The target was a Paenibacillus protein of the glyoxalase/bleomycin resistance protein/dioxygenase family, possibly a single domain of it.

Target sequence: MFLNNYSYSSFGVDDIAKAAIFYGNTLGLKVEEDGFGFKLSLNGTEVYVMPMGPHYQPAAYHVLNFDVSNIEQAVADLRQQGIAIEVIAGMEHDELGIMRGKAAGTGPDMAIFKDPSGNMLAVIEE

The site was mostly loops: the target's D34, G35 and F36, its M52 through H55, and its Y6 and Y8. Strands contributed E33, Y48 and P51, and a helix contributed I16.

The binder was a 65-residue minibinder with three helices. Starting sequence: MTKKEKVKALKKEIRELADEIIAAFKKNGYSVERFEAHLGMAMQENSEKMLRKEVEFFEEVLARN

Predicted structure:
């Protein structure tokens, strides 16, 4: 039905100004504000980020994932920006905070971090 | 004031702020649909505490525009 339609994802935040700084300045993504929220223009996709006001609840899942060619470098870059790598209860991770799914035969390598609103993001090395 | 009267007054304040926000968005050439979706959600609220937080949120949106 919608295969040939343009599409994009969206997610909410609790502080739109802090989110714009995080995604724009800290992560270096292209941000276009529209008075209410902002659009992220990514490589091959777009995402709309909107303030939810008093109804904000962080998502229980990853809202945005980045495929990376070198997850160790990606984690180092995140830490250099002051971003902690999250340790997920019940999941094995190495001393860098990386879940090594490739070595375990369970999936890709992955590391998780949060935006200022508590939404989960991931870097993934296939 | 009764709880019902307080809720009605807060919703009136939210509508007045929303009119200013929509005017500002139109002046700047911004689409209003995403804000209007949030406004609809706010108007379904019946908690005085949550409506006061909606007023604060709408004041923040207006201040940015």
């Amino acid at each position: 039905m919608f295969l040939n339609n343009y599409s994009y994802s969206s997610f909410g935040v609790d502080d739109i100004a802090k989110a714009a700084i995080f995604y724009g300045n800290t992560l270096g993504l292209k941000v276009e504000e529209d008075g209410f929220g902002f659009k992220l223009s990514l490589n091959g996709t777009e995402v709309y980020v909107m303030p939810m006001g008093p109804h904000y609840q962080p998502a229980a899942y990853h809202v945005l994932n980045f495929d990376v060619s070198n997850i160790e470098q990606a984690v180092a870059d995140l830490r250099q920006q002051g971003i902690a790598i999250e340790v997920i209860a019940g999941m094995e991770h190495d001393e860098l905070g990386i879940m090594r799914g490739k070595a375990a035969g369970t999936g890709p390598d992955m590391a998780i971090f949060k935006d200022p609103s508590g939404n989960m993001l991931a870097v993934i090395e296939e | 004031m009764t709880k019902k009267e307080k809720v009605k007054a807060l919703k009136k304040e939210i509508r007045e702020l929303a009119d200013e926000i929509i005017a500002a968005f139109k002046k700047n050439g911004y689409s209003v649909e995403r804000f209007e979706a949030h406004l609809g959600m706010a108007m379904q609220e019946n908690s005085e505490k949550m409506l006061r937080k909606e007023v604060e949120f709408f004041e923040e949106v207006l201040a940015r525009n």

All structures and binding effects here were predicted by computation, not measured at the bench. Each trial was made on, and compared with, the current lead, initially the starting design. Below, residues belong to the binder unless marked as the target's.

## Trial 1: F35→W

Introducing F35→W gave far looser predicted binding. F35, on helix 2, had packed against target F36, but the tryptophan variant could not be placed on the target with confidence. The larger ring may not have fitted that space.

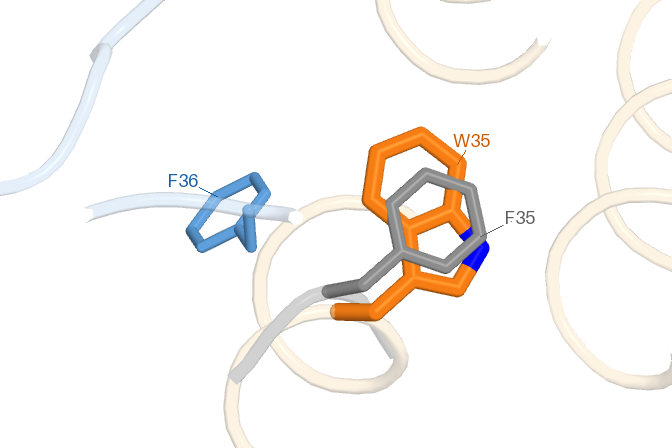
F35→W beside target F36, with the old side chain gray, the new one orange and the target's residues blue. Here and below, any dashes link polar atoms that lie close in one sampled model; the text goes by what most predictions agree on, which may be fewer bonds.

## Trial 2: F25→H, E54→Q, N65→S

The computed effect of F25→H, E54→Q and N65→S was strongly unfavorable. On helix 1, H25 still lay against target G35 and F36. On helix 3, Q54 kept its contact with target P54 but lost the hydrogen bond to target H55. The terminal S65 only grazed target G35, whose backbone the asparagine had hydrogen-bonded. M50 gained contact with target H55. The lost bonds were a plausible cost, though no swap could be blamed individually.

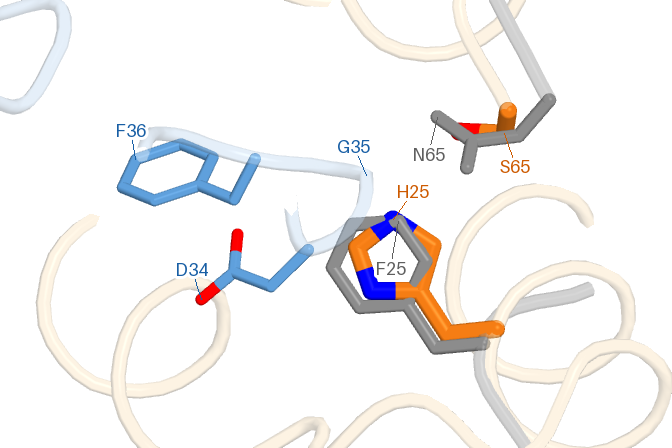
F25→H and N65→S with target D34, G35 and F36.

## Trial 3: R34→F, H38→L, R64→K

Together, R34→F, H38→L and R64→K were expected to weaken binding greatly. On helix 2, R34 had hydrogen-bonded to target Y8 and rested on target F36 and Y48, while H38 had met target F36 and M52. On helix 3, R64 had touched target I16 and bonded to the backbone of target F36. With no reliable pose for the variant, its new contacts were unknown.

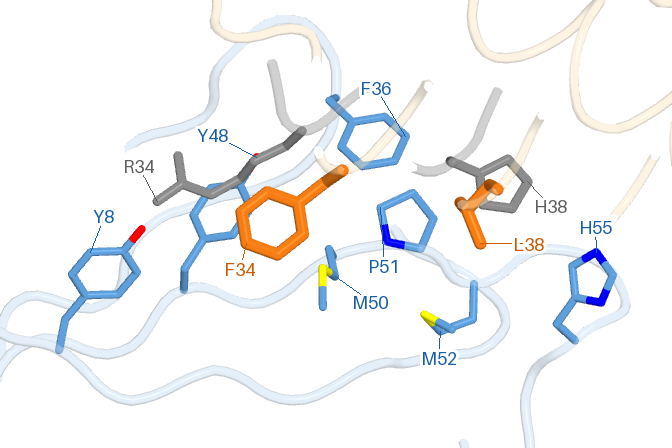
R34→F and H38→L among target Y8, F36, Y48 and M52.

## Trial 4: Y30→W, F35→Q, R64→K

In brief, the prediction for Y30→W, F35→Q and R64→K was much worse. Y30, in the loop before helix 2, had covered target D34 and G35. The swaps enlarged that ring, put a polar amide where F35 had met target F36, and shortened the basic side chain at 64. Any might have mattered, and the modeled placement was too uncertain to tell.

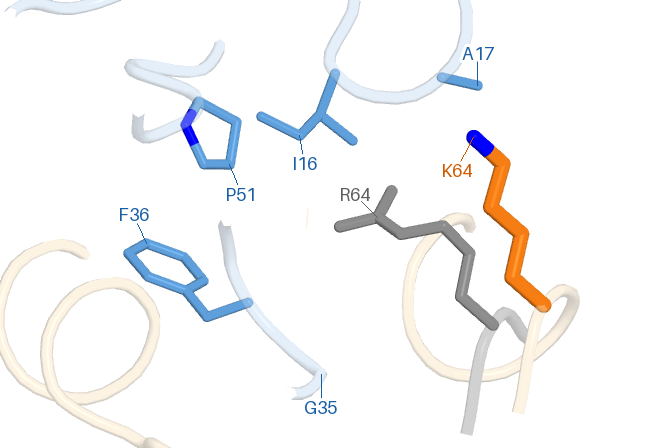
R64→K near target I16, G35 and F36, with the variant laid onto the earlier design's pose.

## Trial 5: R34→M, F57→I, R64→F

Modeled together, R34→M, F57→I and R64→F appeared to impair binding severely. F57, on helix 3, had spanned target F36, P51 and G53. The variant gave up that ring and the hydrogen-bonding groups of both arginines, and it yielded no dependable complex.

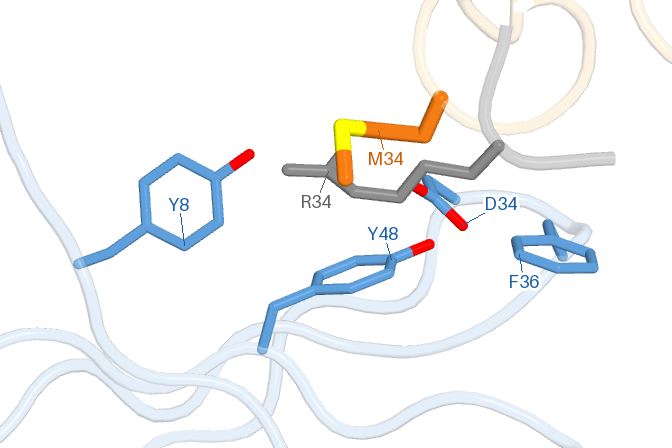
R34→M with target Y8, D34, F36 and Y48.

## Trial 6: F25→M, H38→F, M41→F

The variant with F25→M, H38→F and M41→F was predicted to be strongly affinity-enhancing, and it became the current lead. F38 packed on target F36 and M52, as the histidine had. F41, further along helix 2, kept the contact with target H55 and reached target M52 as well. M25 only brushed target D34 and F36, a lighter touch than F25 had made on target G35 and F36.

Elsewhere, M50 gained contact with target H55 and F57 with target P54, while the packing of E54 shifted from target P54 to H55. R34 left target F36, and R64 lost its backbone hydrogen bond. Two nonpolar rings around the target's methionine plausibly buried it better, but the gain belonged to the three swaps jointly.

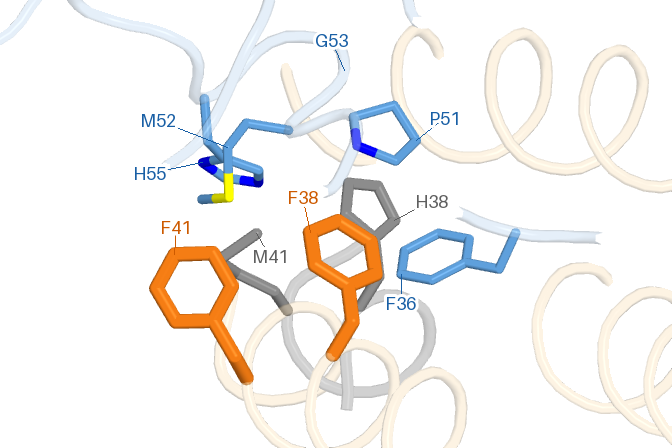
H38→F and M41→F with target F36, M52 and H55.

## Trial 7: F57→L

With F57→L introduced, the model showed looser binding. L57 kept target P51 and G53 but no longer reached target F36 or P54, although E54 regained the latter. Leucine is hydrophobic too, so the likely shortfall was the breadth of a flat ring able to touch both target loops.

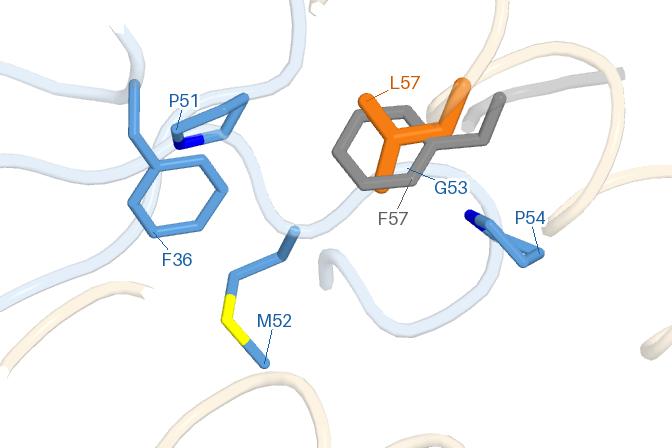
F57→L with target F36, P51, G53 and P54.

## Trial 8: K6→R

The computed effect of K6→R was about neutral, and the swap was not kept. Neither residue at this helix 1 position made a lasting contact with the target, and the positive charge was unchanged.

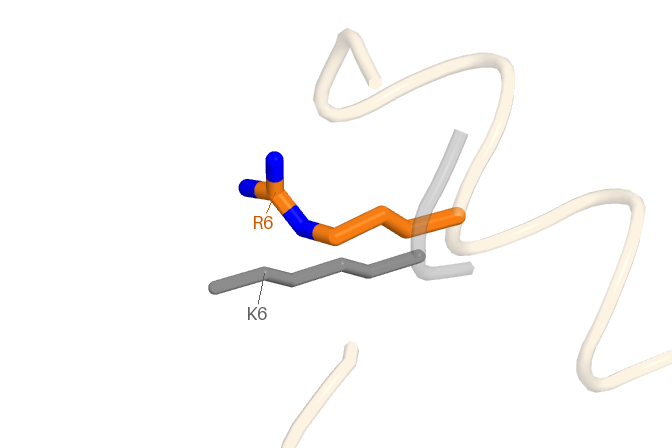
K6→R, with no target residue close enough to be drawn.

## Trial 9: E45→H

E45→H was expected to weaken binding greatly. E45, in the loop after helix 2, had only skimmed target H55. H45 both packed against it and hydrogen-bonded to it, and F38 reached it too. These added contacts did not explain the drop. Losing the negative charge, or the glutamate's role in the binder's own loop, might have mattered.

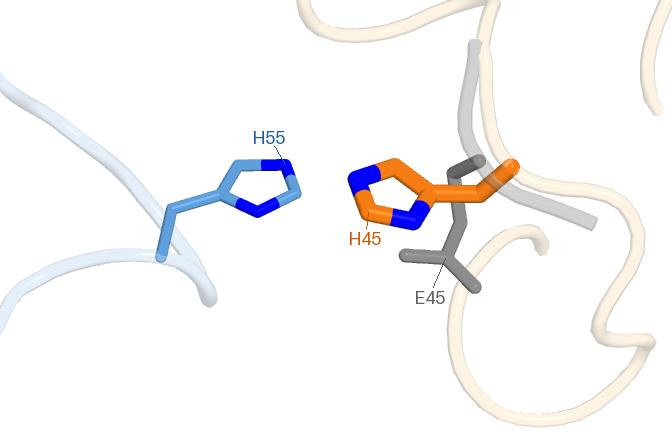
E45→H beside target H55.

## Trial 10: F35→Y, F41→M, F57→Y

Summed up, F35→Y, F41→M and F57→Y were far worse in prediction. Both rings that had touched target F36 acquired hydroxyls, and the ring on target M52 and H55 reverted to methionine. No trustworthy pose emerged. Burying a hydroxyl without a partner is generally costly, but that could not be separated from the change at 41.

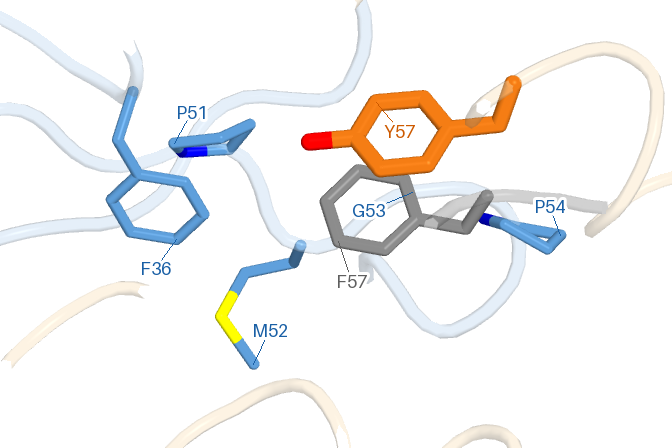
F57→Y with target F36, P51, G53 and P54.

## Trial 11: R34→I

In the model, R34→I appeared to impair binding. The current lead's arginine lay along target Y8 and Y48. I34 kept both and added target F36, and E54 picked up target P54, so lost packing was no explanation. A long side chain with a polar tip may suit the tyrosines better, and isoleucine is also less favorable in a helix.

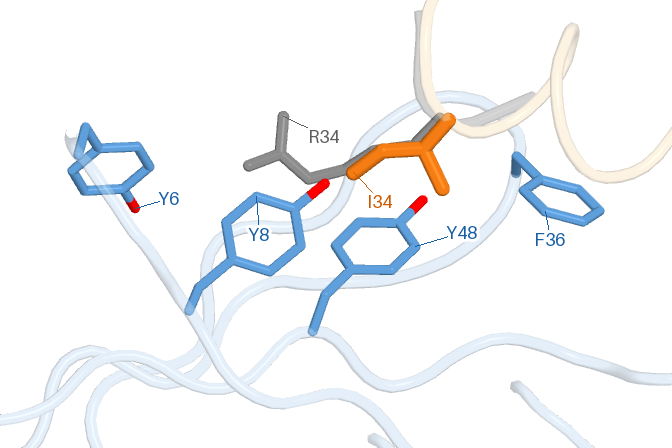
R34→I with target Y6, Y8, F36 and Y48.

## Trial 12: F57→V

Variant F57→V was computed to be strongly affinity-lowering. The ring had bridged target F36, P51, G53 and P54, and with valine the binder had no well-defined position. Valine is smaller than leucine and cost more, suggesting that this spot needed filling.

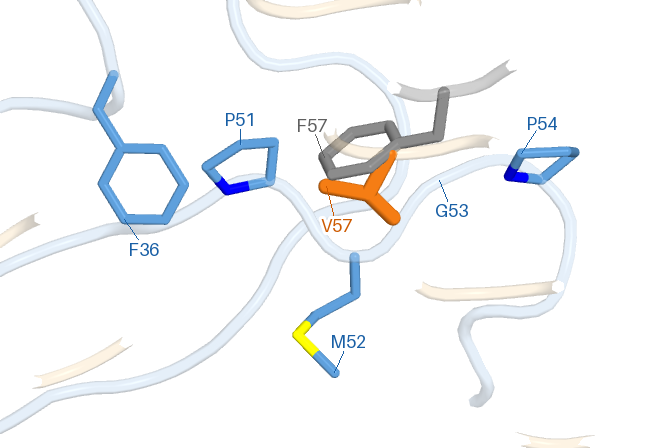
F57→V with target F36, P51, G53 and P54.

## Trial 13: R34→F, F38→W, E54→H

Introducing R34→F, F38→W and E54→H gave much looser predicted binding. F34 added target F36 to the two tyrosines, and W38 extended to target H55. H54 kept the hydrogen bond to target H55 but packed on target P54 instead. Meanwhile F41 lost target M52, and M50 lost target H55. The added bulk may have displaced these neighbors, though the swaps were not separated.

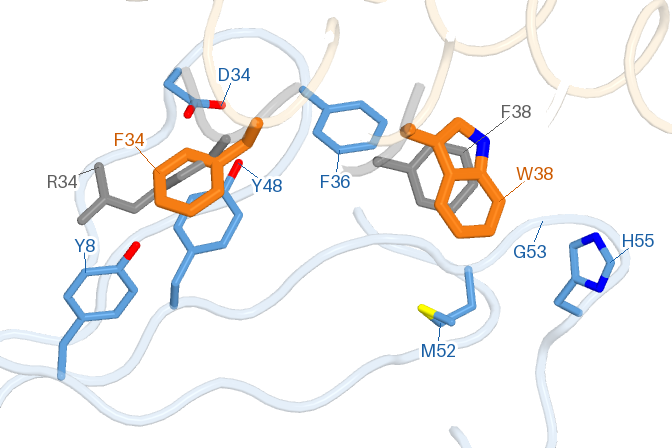
R34→F and F38→W among target Y8, F36, Y48, M52 and H55.

## Trial 14: Y30→F

The predicted effect of Y30→F was roughly neutral, and the current lead stayed. F30 covered target D34 and G35 just as the tyrosine had, so the hydroxyl seemed to contribute little.

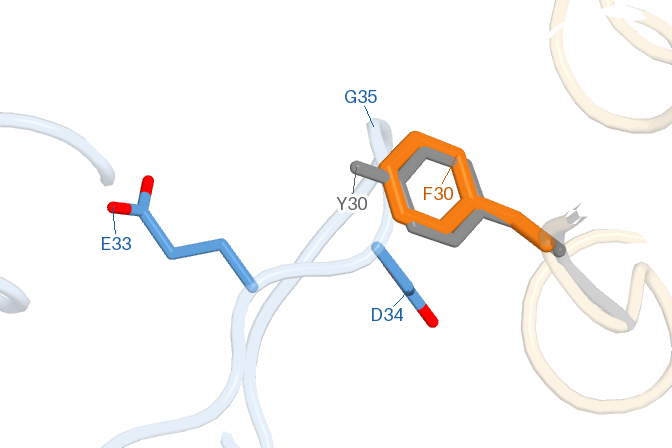
Y30→F with target E33, D34 and G35.

## Trial 15: Y30→N

Y30→N was expected to improve binding, and it was carried forward into the current lead. N30 gave up target G35, stayed against target D34 and formed a hydrogen bond to that residue's backbone. M25 also settled onto target D34. Loops often leave backbone groups exposed, and a small amide could pair with one where the rings had only rested on the surface.

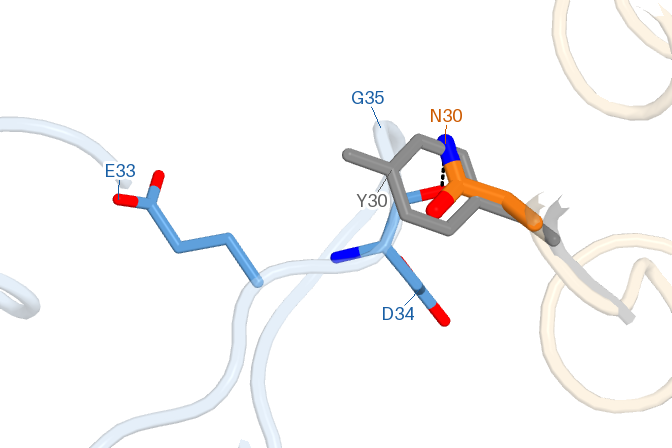
Y30→N with target E33, D34 and G35.

## Trial 16: N30→A

In a word, the prediction for N30→A was worse. A30 still touched target D34, but a methyl group could not make the backbone hydrogen bond. This supported the inference that the bond was what made asparagine useful.

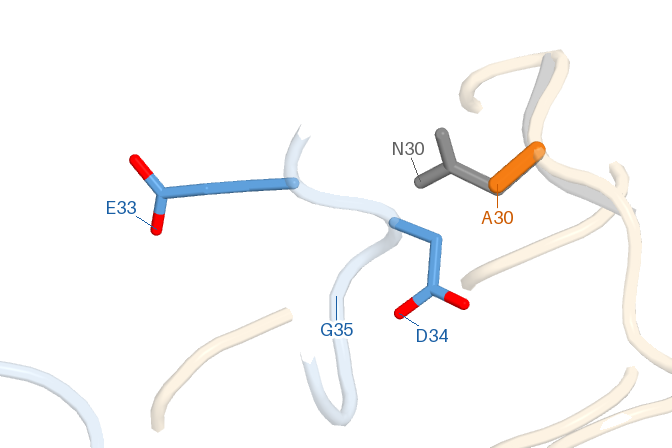
N30→A with target E33, D34 and G35.

## Trial 17: N30→D, K53→I, F57→L

The modeled combination of N30→D, K53→I and F57→L appeared to impair binding severely. D30 bonded to the backbone of target G35 instead of D34, and M25 gained target G35. On helix 3, I53 met target H55 where the lysine had met target P54, and L57 touched only target P51 and M52. F41 lost both its partners, and M50 lost target P54. F57→L had been costly alone, and a carboxylate beside target D34 may have added repulsion.

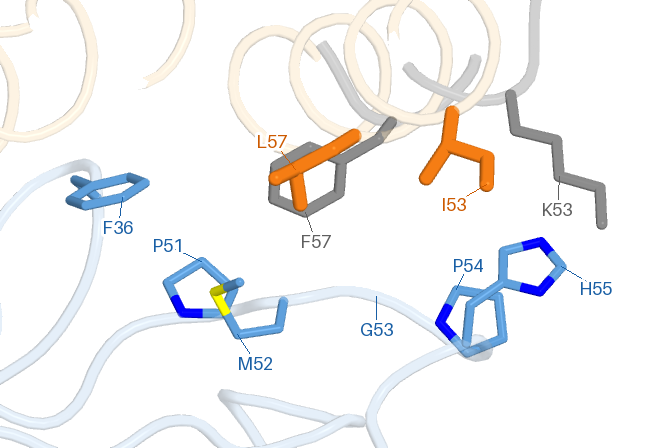
F57→L and K53→I with target F36, P51, M52, P54 and H55.

## Trial 18: N30→V, R34→K, F35→V

The variant with N30→V, R34→K and F35→V was predicted to be strongly affinity-lowering. V30 touched target D34 without a hydrogen bond. R34 was bonded to target Y8 in the current lead, but K34 left that tyrosine and lay on target F36 and Y48. V35 still met target F36. E54 gained target P54, while M25 and F41 lost their contacts. The losses were too widespread to assign to one swap.

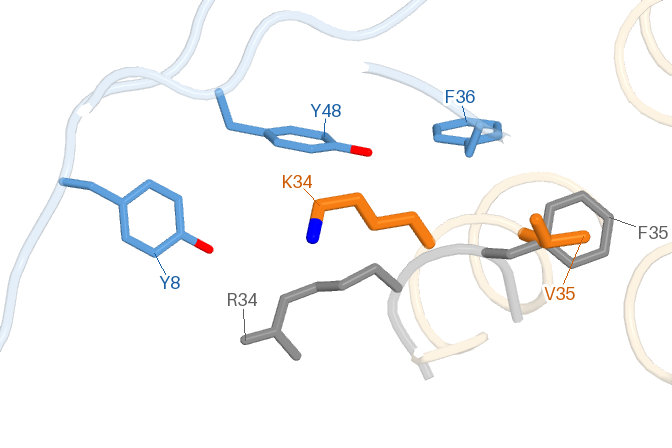
R34→K and F35→V with target Y8, F36 and Y48, the old binder laid onto the new pose.

## Trial 19: R34→H, E54→D, F57→L

With R34→H, E54→D and F57→L introduced, modeled binding was looser. H34 preserved the arginine's packing and its bond to target Y8. The shorter D54 still bonded to target H55 but no longer packed on it, and L57 again touched only target P51 and M52. K53 gained target H55 and E56 gained target P54, whereas F41 lost its partners and M50 lost target P54. F57→L might have accounted for the decline, leaving the other swaps' effects unresolved.

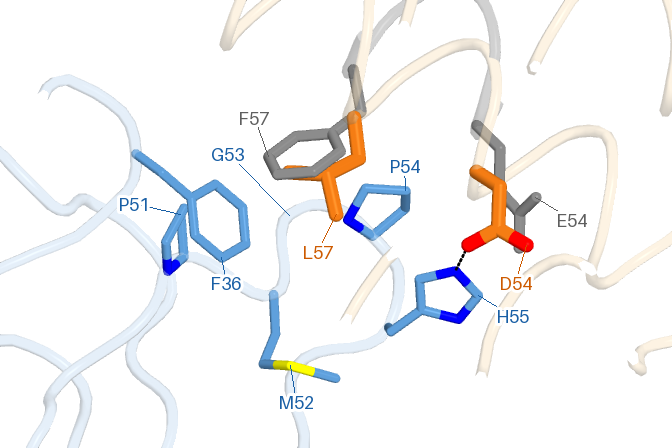
F57→L and E54→D with target F36, P51, M52, P54 and H55.

## The resulting design

The best design came from trial 15 and carried F25→M, Y30→N, H38→F and M41→F. It was predicted to bind far better than the start, with a confidently modeled interface.

Final sequence: MTKKEKVKALKKEIRELADEIIAAMKKNGNSVERFEAFLGFAMQENSEKMLRKEVEFFEEVLARN

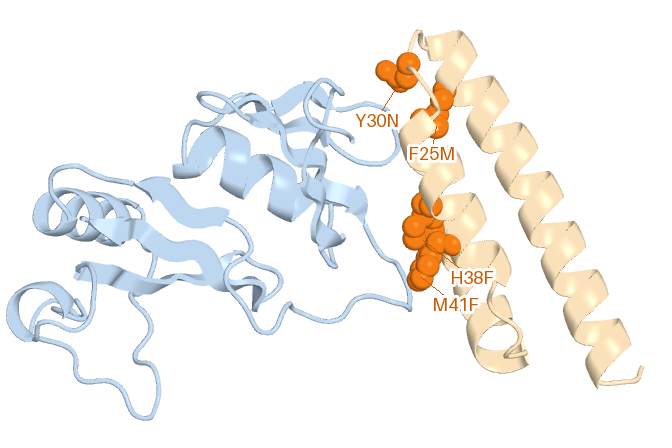
The whole final complex, with the target pale blue, the binder pale orange and side chains that differ from the start as orange spheres.

## What the target wanted

The predictions favored phenylalanines around target F36 and the stretch from target P51 to H55. F57 bridged the two regions, and smaller aliphatic residues served less well. F35 lay against target F36 and did not tolerate tryptophan. F38 and F41 flanked target M52, although they were favored only as a set with M25.

Around that core, the predictions favored polar side chains: asparagine at 30 for the backbone of target D34, and arginine over isoleucine at 34 for target Y8 and Y48. E54 bonded to target H55 and N65 to the backbone of target G35. M50 and K53 rested on target P54, V61 on target F36, and R64 on target I16. None of these last positions was tested alone.

The predictions argued against shrinking F57, enlarging F35, removing the amide at 30 or putting histidine at 45. Extra contacts were no guarantee of improvement, since several variants gained them and were still predicted to bind worse.